# Side-chain substitutions in a minibinder against a GNAT family N-acetyltransferase

The target was a GNAT family N-acetyltransferase from Gammaproteobacteria.

Target sequence: MIKIRKYEESDASELWELFYHTVRNVNRRDYSQEQVEAWAPDNFDCEIWKNKLNAISPFIAEIEGVIVGYADLQESGLIDHFFCHHDYQGKGVAHCLMEHVFKVGTSRGITKYYSEVSITARPFYEKFGFKIVKEQSIEVRGQKLQNFVMEKFS

Starting minibinder sequence: MKVKVNLSKATLDHIKSLEAYKDKSDEEIVSLVKKYAQEALDMYLASGDLNAVKQSPSTSLAFYVKKENGKLFVVGYIWFPLFGFDEFIIPVQ

The predicted pose of the binder on its target:
Amino acid sequence: MIKIRKYEESDASELWELFYHTVRNVNRRDYSQEQVEAWAPDNFDCEIWKNKLNAISPFIAEIEGVIVGYADLQESGLIDHFFCHHDYQGKGVAHCLMEHVFKVGTSRGITKYYSEVSITARPFYEKFGFKIVKEQSIEVRGQKLQNFVMEKFS
Amino acid sequence: MKVKVNLSKATLDHIKSLEAYKDKSDEEIVSLVKKYAQEALDMYLASGDLNAVKQSPSTSLAFYVKKENGKLFVVGYIWFPLFGFDEFIIPVQ
Repeated sequence: MIKIRKYEESDASELWELFYHTVRNVNRRDYSQEQVEAWAPDNFDCEIWKNKLNAISPFIAEIEGVIVGYADLQESGLIDHFFCHHDYQGKGVAHCLMEHVFKVGTSRGITKYYSEVSITARPFYEKFGFKIVKEQSIEVRGQKLQNFVMEKFS
Repeated sequence: MKVKVNLSKATLDHIKSLEAYKDKSDEEIVSLVKKYAQEALDMYLASGDLNAVKQSPSTSLAFYVKKENGKLFVVGYIWFPLFGFDEFIIPVQ
């Protein structure tokens, strides 16, 4: 049912829509309207977004050809982005992506994973064995957004 | 043509919030920003391609050439893990 594939540059606009609507509709549960607007602004430069995606080269989760989530894993053990489609919450997408991240990480010899984790995503990361290292507030476009630096050793 | 790098405390603090740069001194950060911004400018001057980007070794920091009203400048983009981006302007002289 859920299939994982590699990112292709043609995915960039669909991933923006997923990111945008997930931030504005799911993360809105724990962040103010002003905070989510700073996080995922209107009229973002698509070339800059595409270059970010090319840099992180994420794994893509699909159900019947529809992109339902994405997550990356860098050689350092960083998970830079981890997002699940707002209409597919609670369907095992995030679980499938995280298991794939660990499968790839094991094959690469990664022994420490770390991520900056939203208030919304914290319980999910804790379920997979991540622990909070520090709580922080990041200023983005005039808004302060709380997140957690979390680590997991495998 | 040369970039003119003066980073505000707010910009320095933003870059230092990135895991890849958290242990670097202000002076090291200014030096790295100057290096990468100049490379982005030099790539544009060699090719004429405004889509050229200088990605730092971290996925969290990249530099782009912009041209507005005939004037060139470099934009540094700070990609926070999770939270999208912020930006800062680097003049060209």

All structures and binding effects described here were computed, and experiments would be needed to confirm them.

## The target helix around Asn51, and Glu139

Trial 1 made Gln55Tyr in a binder loop, where the glutamine rested against target Ala55. The variant ranked about level with the starting design, which remained the incumbent, the best design so far. The tyrosine kept the contact and added hydrogen bonds to the backbone of target Asn51 and Lys52. Such bonds may do little more than replace bonds to water.

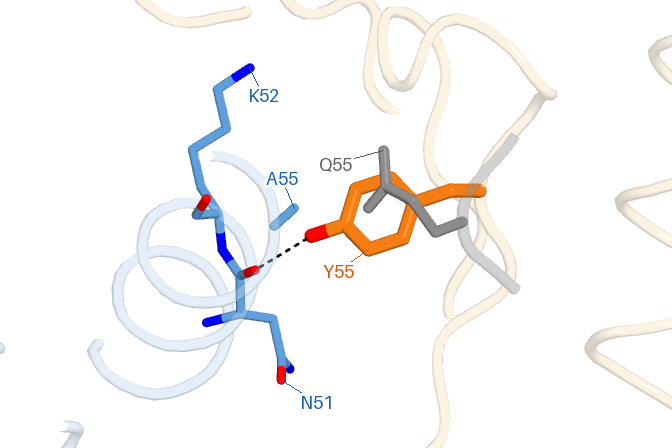
Gln55Tyr beside target Asn51, Lys52 and Ala55, with the old side chain in gray, the new one in orange and target residues in blue. Here and below, any dashes link polar atoms that lie close in one sampled model; the text follows the consensus of the predictions, so the two can differ.

Trial 2 combined Ala10Arg + Tyr64Lys. Ala10, in the binder's first helix, had no lasting contact with the target, while Tyr64, on its first strand, lay against target Ile48 and hydrogen-bonded to Asn51. Predicted binding was far stronger, and the variant became the incumbent.

Arg10 formed a salt bridge with target Glu139. Lys64 gave up the hydrogen bond but stayed against target Ile48 and formed a salt bridge with Asp45. Binder Val53 also settled against target Glu47 and Ile48, and binder Leu82 against target Glu116. Pairing two acidic target residues with positive charges probably helped, although the gain could not be assigned to either substitution alone.

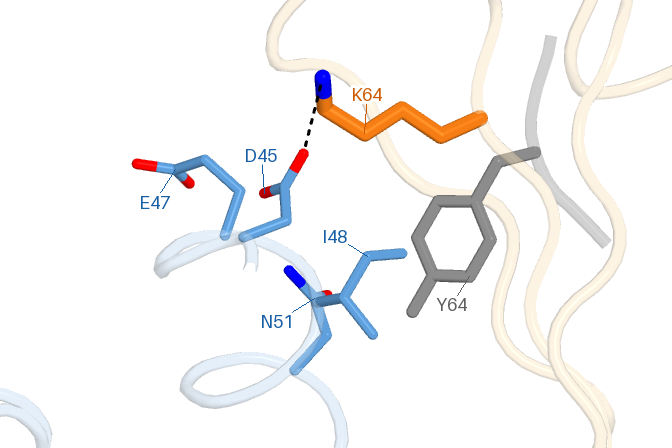
Tyr64Lys with target Asp45, Glu47, Ile48 and Asn51.

## The pocket at target Trp39 and the nearby strand

Trial 3 introduced Phe83Leu + Asp86Thr on the binder's third strand. Phe83 sat among target Tyr31, Trp39, Ile138, Val140, Leu145, Gln146 and Asn147, and Asp86 lay against target Arg141, hydrogen-bonded to its backbone. The pair was inferior by the score and was dropped. Leucine reached only target Trp39, Ile138 and Leu145, threonine merely grazed Arg141, and binder His14 lost its hydrogen bond to target Glu139. Both the emptier pocket and the missing bonds could have contributed.

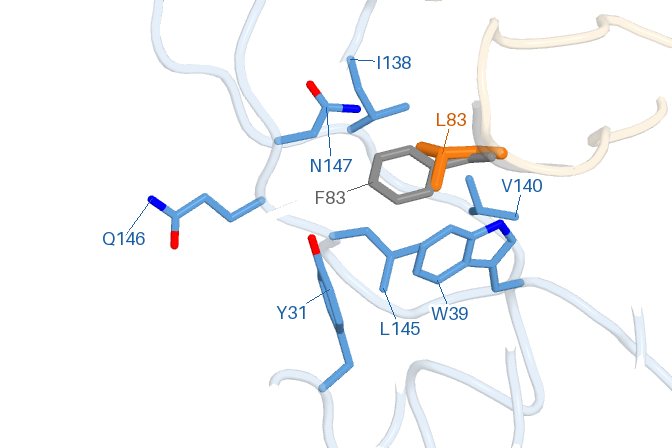
Phe83Leu among target residues including Tyr31, Trp39, Ile138 and Leu145.

In trial 4, Gly84Ala added a methyl group to a third-strand residue that only brushed target Phe19 and Trp39. By the model, this variant was less likely to bind than the incumbent. Alanine made contact with target Trp39 and Val140, but binder Leu82 lost its backbone hydrogen bond to Trp39 and traded contacts with target Trp39 and Asn147 for His81 and Phe82. Even a small side chain seemed to disturb the seating of this segment.

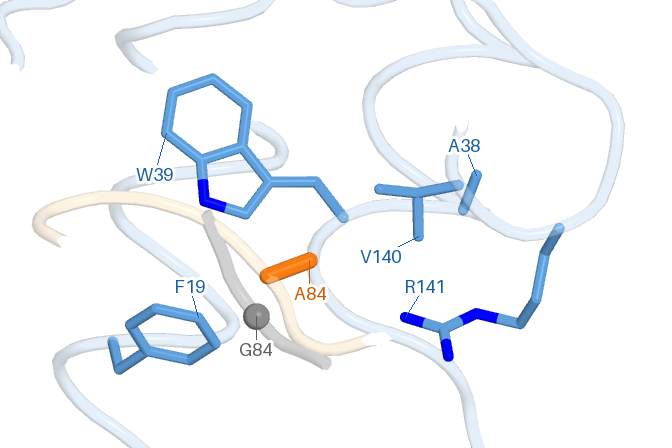
Gly84Ala with target Phe19, Ala38, Trp39, Val140 and Arg141.

Trial 5 tested His14Arg in the first helix, where histidine touched target Glu139 and hydrogen-bonded to its backbone. Predicted binding was essentially unchanged, so the incumbent stayed. Arginine reproduced both interactions without forming a salt bridge, which suggested that its added charge went largely unused.

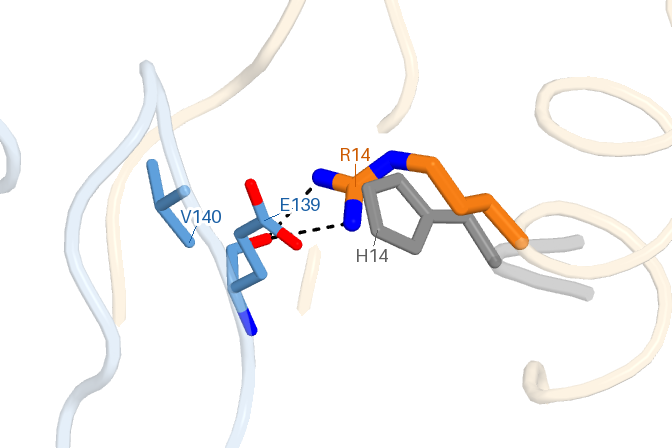
His14Arg beside target Glu139 and Val140.

Trial 6 made Phe83Leu alone, replacing the ring that spanned the target pocket from Tyr31 and Trp39 to Asn147. The design ranked worse than the incumbent. Leucine again held only target Trp39, Ile138 and Leu145, and the neighbouring binder Leu82 lost its packing against target Trp39 and Asn147. This substitution was therefore unfavorable without any change at binder position 86, probably because a short, branched side chain could not reach across the pocket.

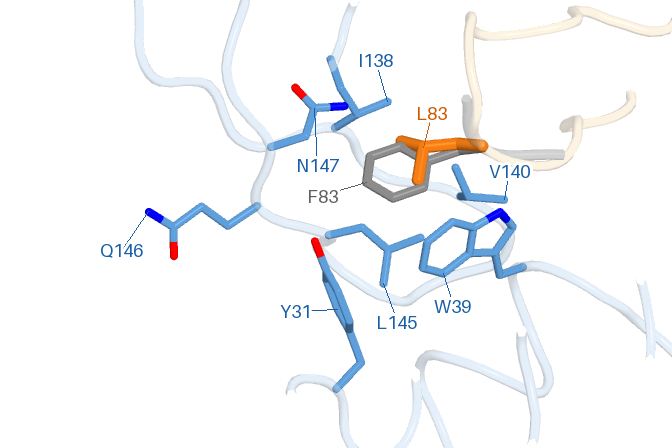
Phe83Leu with target Tyr31, Trp39, Ile138, Val140, Leu145, Gln146 and Asn147.

Trial 7, His14Gln, returned to the histidine that lay on target Glu139 and bonded to its backbone. The variant was expected to be a stronger binder and became the incumbent. Glutamine kept the hydrogen bond without the packing. Elsewhere, binder Gln55 exchanged its contact with target Ala55 for a hydrogen bond to Asn51, binder Thr59 lost a backbone hydrogen bond to target Lys52, and binder Trp79 drew away from target Phe44. These contacts did not readily explain the gain.

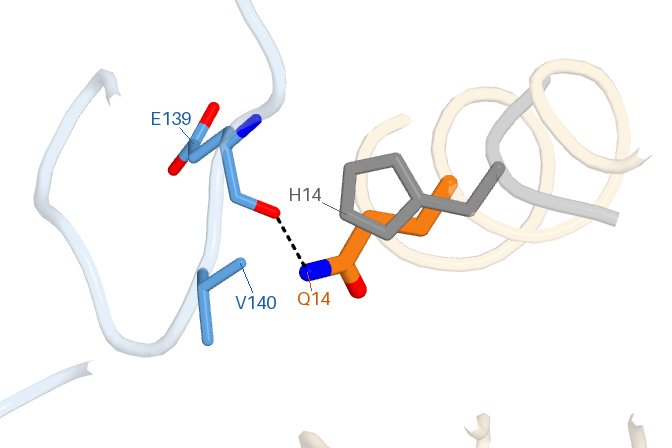
His14Gln beside target Glu139 and Val140.

Trial 8 paired Arg10Lys + Phe83Met, altering both the salt-bridge partner of target Glu139 and the ring in the Trp39 pocket. The score placed it about even with the incumbent, and neither substitution was kept. Lysine preserved the salt bridge. Methionine touched target Tyr31, Trp39, Ser118, Ile138, Leu145 and Asn147, although binder Leu82 lost some packing. The pair appeared to conserve what mattered, a positive charge at one site and nonpolar reach at the other.

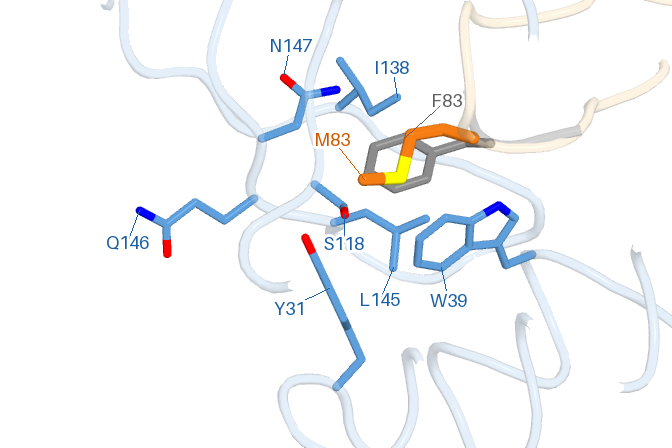
Phe83Met among target residues including Tyr31, Trp39, Ser118 and Asn147.

## The target's Asp45–Ile48 surface and Trp39 pocket

Trial 9 made Lys66Tyr on the first strand, where lysine formed a salt bridge with target Asp45. The variant was superior by the score and took over as the incumbent. Tyrosine both lay against Asp45 and hydrogen-bonded to it. Because binder Lys64 already supplied a countercharge, a second lysine may have been worth less than a ring offering both a packing surface and a hydroxyl group.

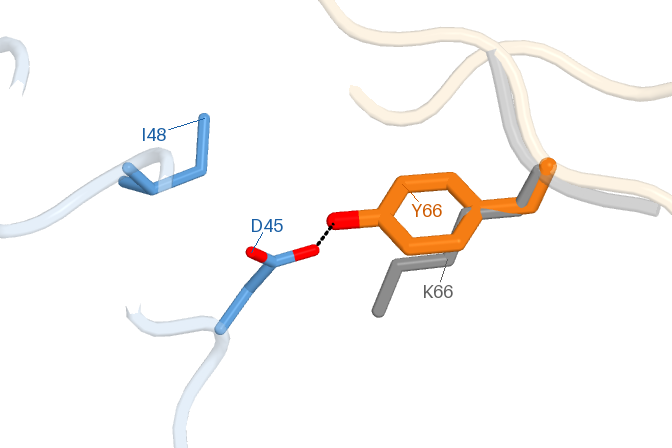
Lys66Tyr with target Asp45 and Ile48.

Trial 10 examined Phe83Met by itself, at the ring enclosed by target Tyr31, Trp39, Ile138 and their neighbours. The model found it about as likely to bind as the incumbent, and phenylalanine was retained. Methionine lost target Val140 and Gln146 and gained Ser118, while binder Leu82 again shed some packing. Unlike leucine, methionine still reached target Tyr31 and Asn147, so spanning the pocket seemed more important than being aromatic.

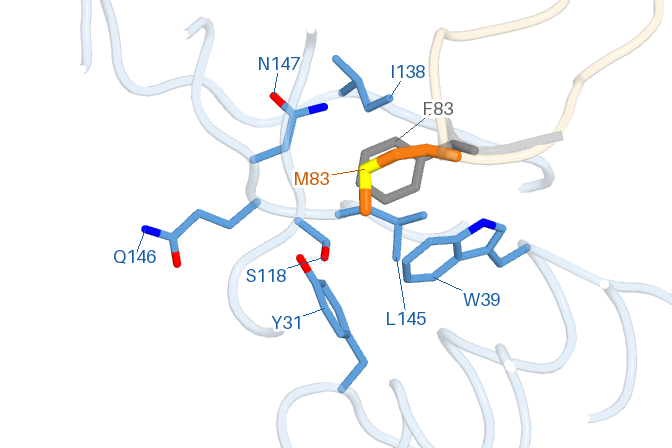
Phe83Met with target Tyr31, Trp39, Ser118, Ile138, Leu145, Gln146 and Asn147.

In trial 11, Tyr77Thr + Phe83Gln replaced two binder rings, one on the second strand against target Ile48 and the other in the Trp39 pocket. Predicted binding was weaker than the incumbent's. Threonine still touched Ile48. Glutamine hydrogen-bonded to target Tyr31 and Asn147 and lay against Trp39 and Leu145, but no longer met Ile138 or Val140. Burying a polar amide may have cost more than its bonds returned, though the loss of the tyrosine could equally have been responsible.

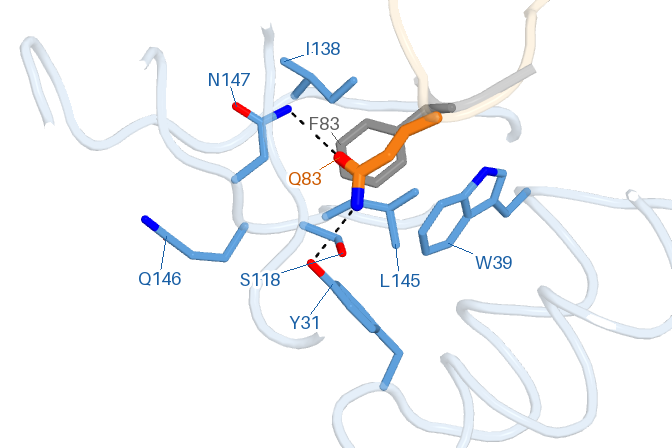
Phe83Gln among target residues including Tyr31, Trp39, Leu145 and Asn147.

Trial 12, Ala62Gly, removed a first-strand methyl group that made only glancing contact with target Ile48 and Asn51. The incumbent ranked better than this variant. Glycine had no persistent contact with the target, and the rest of the interface was unchanged. Since glycine is flexible and generally a poor strand former, the cost may have arisen within the binder's own fold.

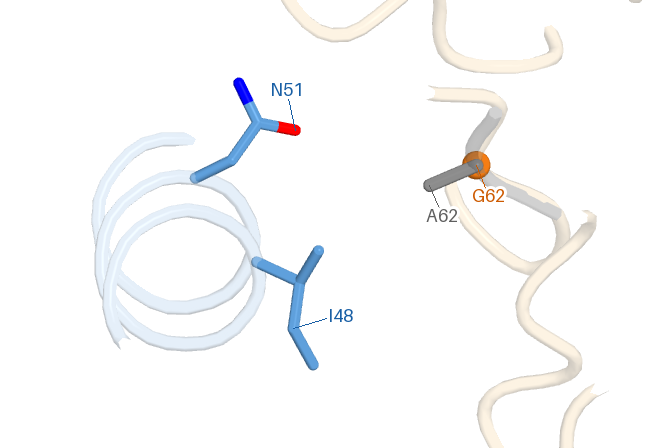
Ala62Gly near target Ile48 and Asn51.

Trial 13 made Tyr77Met at the second-strand tyrosine that rested on target Ile48. This design was expected to be a far weaker binder than the incumbent. Methionine still touched Ile48, and the only loss was the hydrogen bond from binder Gln55 to target Asn51, so the contacts did not account for the size of the drop. A rigid ring may have supported this surface in a way that a flexible chain could not. Both variants lacking Tyr77 ranked worse, despite keeping its target partner.

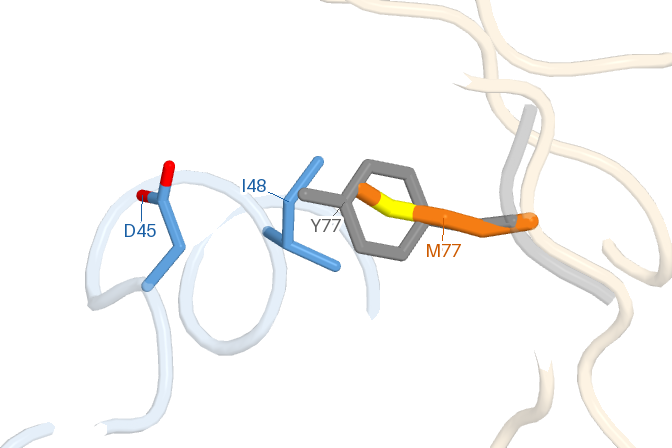
Tyr77Met with target Asp45 and Ile48.

## The binder's hairpin loop and third strand

Trial 14 placed Pro81Tyr in the loop between the second and third strands, where proline lay against target Glu116. The ranking hardly moved, and proline stayed. Tyrosine kept that contact, added target Leu78 and Asp80, and hydrogen-bonded through its backbone to target His81. Binder Leu82, however, lost its packing against target Trp39, Glu116 and Val117. Gains at one position were plausibly offset by losses at the next.

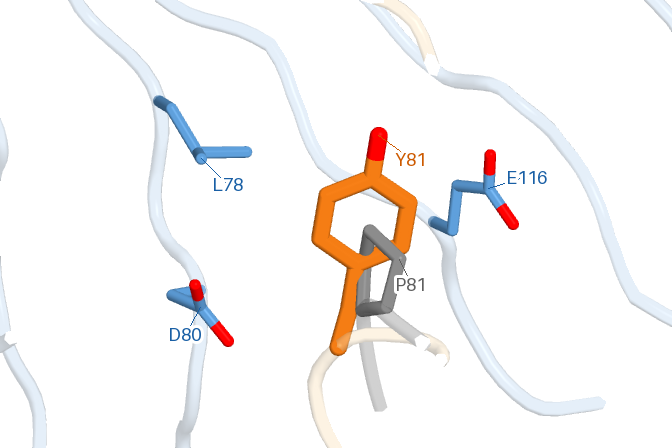
Pro81Tyr with target Leu78, Asp80 and Glu116.

Trial 15 tested Gly84Asp at the glycine that skimmed target Phe19 and Trp39. By the score, the variant was far inferior to the incumbent. Aspartate pressed against Trp39 and formed a salt bridge with target Arg141, but binder Glu87 lost its own bridge to that arginine. One ion pair thus replaced another, probably at the price of stripping water from a carboxylate among aromatic residues. Together with the alanine result, this suggested a site with little room for a side chain.

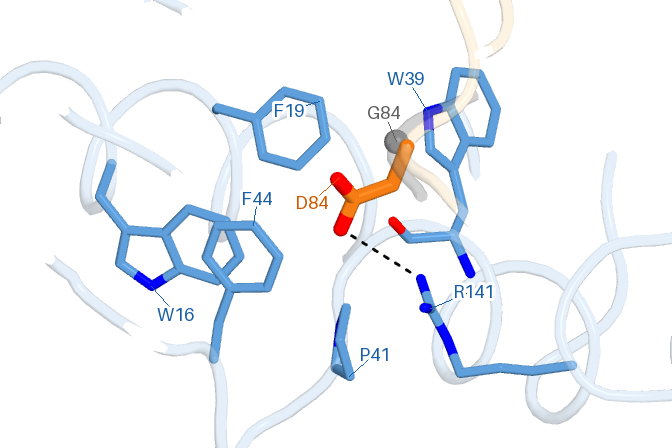
Gly84Asp among target Trp16, Phe19, Trp39, Pro41, Phe44 and Arg141.

In trial 16, Phe85Trp enlarged a third-strand ring that lay on target Pro41 and Phe44. Predicted binding stayed about the same, as did the choice of incumbent. Tryptophan kept both contacts, extended to target Trp16 and Arg141, and made a backbone hydrogen bond to the arginine. The salt bridge from binder Glu87 to that residue was again lost, which may have cancelled the benefit of the larger surface.

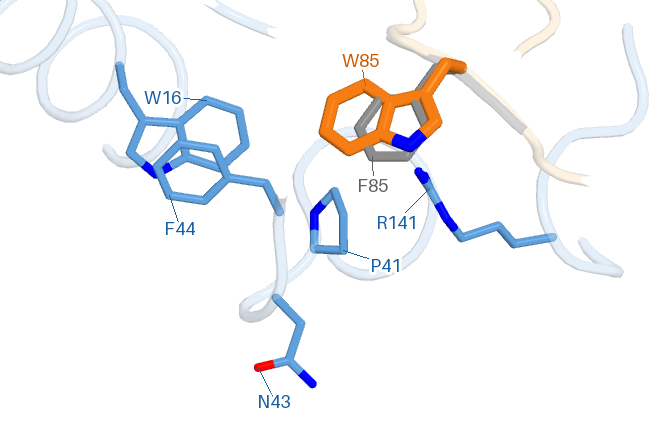
Phe85Trp with target Trp16, Pro41, Asn43, Phe44 and Arg141.

Trial 17 made Asp86Ser, shortening the binder side chain that touched target Arg141 and hydrogen-bonded to its backbone. The model rated the variant less likely to bind than the incumbent. Serine came only into faint contact with target Glu139, Val140 and Arg141. Binder Tyr77 and Trp79 gained contact with target Phe44, while binder Gln55 lost its bond to target Asn51. Like threonine in trial 3, serine failed to keep the bond to the Arg141 backbone, the likeliest reason for the decline.

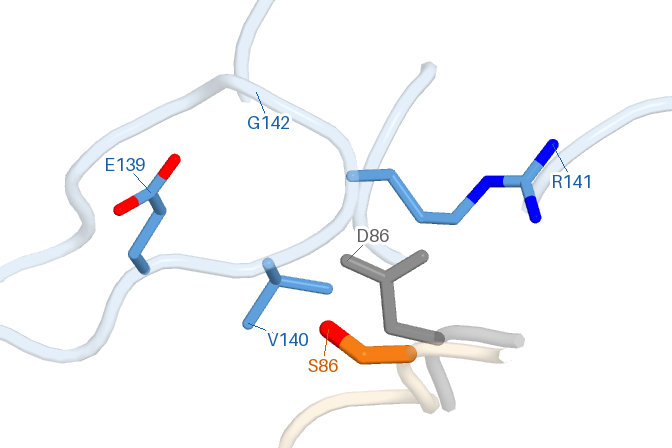
Asp86Ser beside target Glu139, Val140, Arg141 and Gly142.

Trial 18, Phe85Tyr, added a hydroxyl group to the binder ring that sat on target Pro41 and Phe44. It ranked alongside the incumbent and was not adopted. Tyrosine kept target Pro41, exchanged Phe44 for Arg141 and hydrogen-bonded to the backbone of Asn43. The site appeared to accommodate all three aromatic side chains about equally.

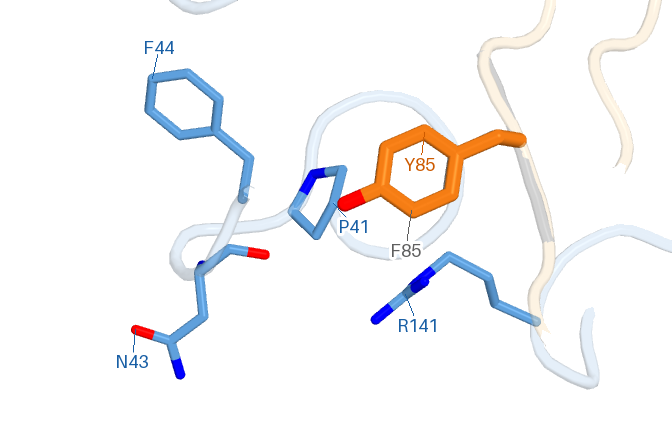
Phe85Tyr with target Pro41, Asn43, Phe44 and Arg141.

## The interface as a whole

The best design overall was the incumbent from trial 9, which carried Ala10Arg + His14Gln + Tyr64Lys + Lys66Tyr. It ranked far better than the starting design, and its interface was predicted with confidence.

Final sequence: MKVKVNLSKRTLDQIKSLEAYKDKSDEEIVSLVKKYAQEALDMYLASGDLNAVKQSPSTSLAFKVYKENGKLFVVGYIWFPLFGFDEFIIPVQ

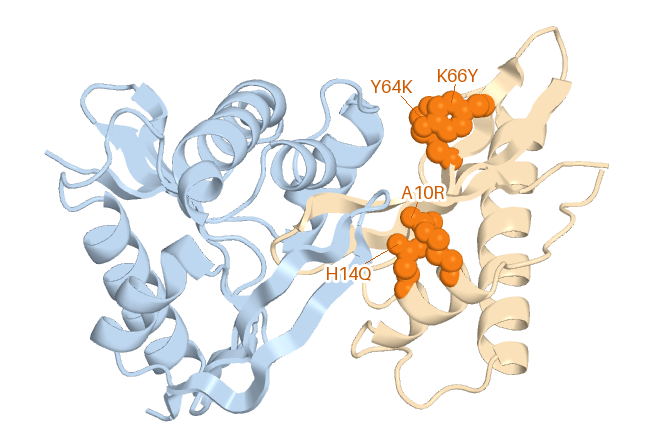
The whole final complex, with the target in pale blue, the binder in pale orange and the side chains that differ from the start as orange spheres.

The predictions favored a binder with a nonpolar hairpin at the centre of its interface. Binder Trp79 lay against target Ile48, Trp49 and Lys52, binder Phe80 covered target Ile138 and Val140, and the backbone of binder Leu82 hydrogen-bonded to target Trp39 and Asp80, although none of these three binder residues was varied. Among the binder positions tested, 83 called for a nonpolar side chain long enough to span the pocket, either phenylalanine or methionine. Position 77 did best with tyrosine, and 85 accepted phenylalanine, tyrosine or tryptophan.

Around this centre, the predictions favored well-placed polar partners: binder Arg10 and Gln14 for the side chain and backbone of target Glu139, binder Lys64 and Tyr66 for target Asp45, and binder Asp86 for the backbone of target Arg141, whose side chain paired with binder Glu87.

They disfavored leucine at binder position 83, alanine or especially aspartate in place of Gly84, methionine at 77, serine at 86 and glycine at 62. Larger side chains at 55, 81 and 85 added contacts without strengthening predicted binding, so a new contact was best judged together with whatever it displaced.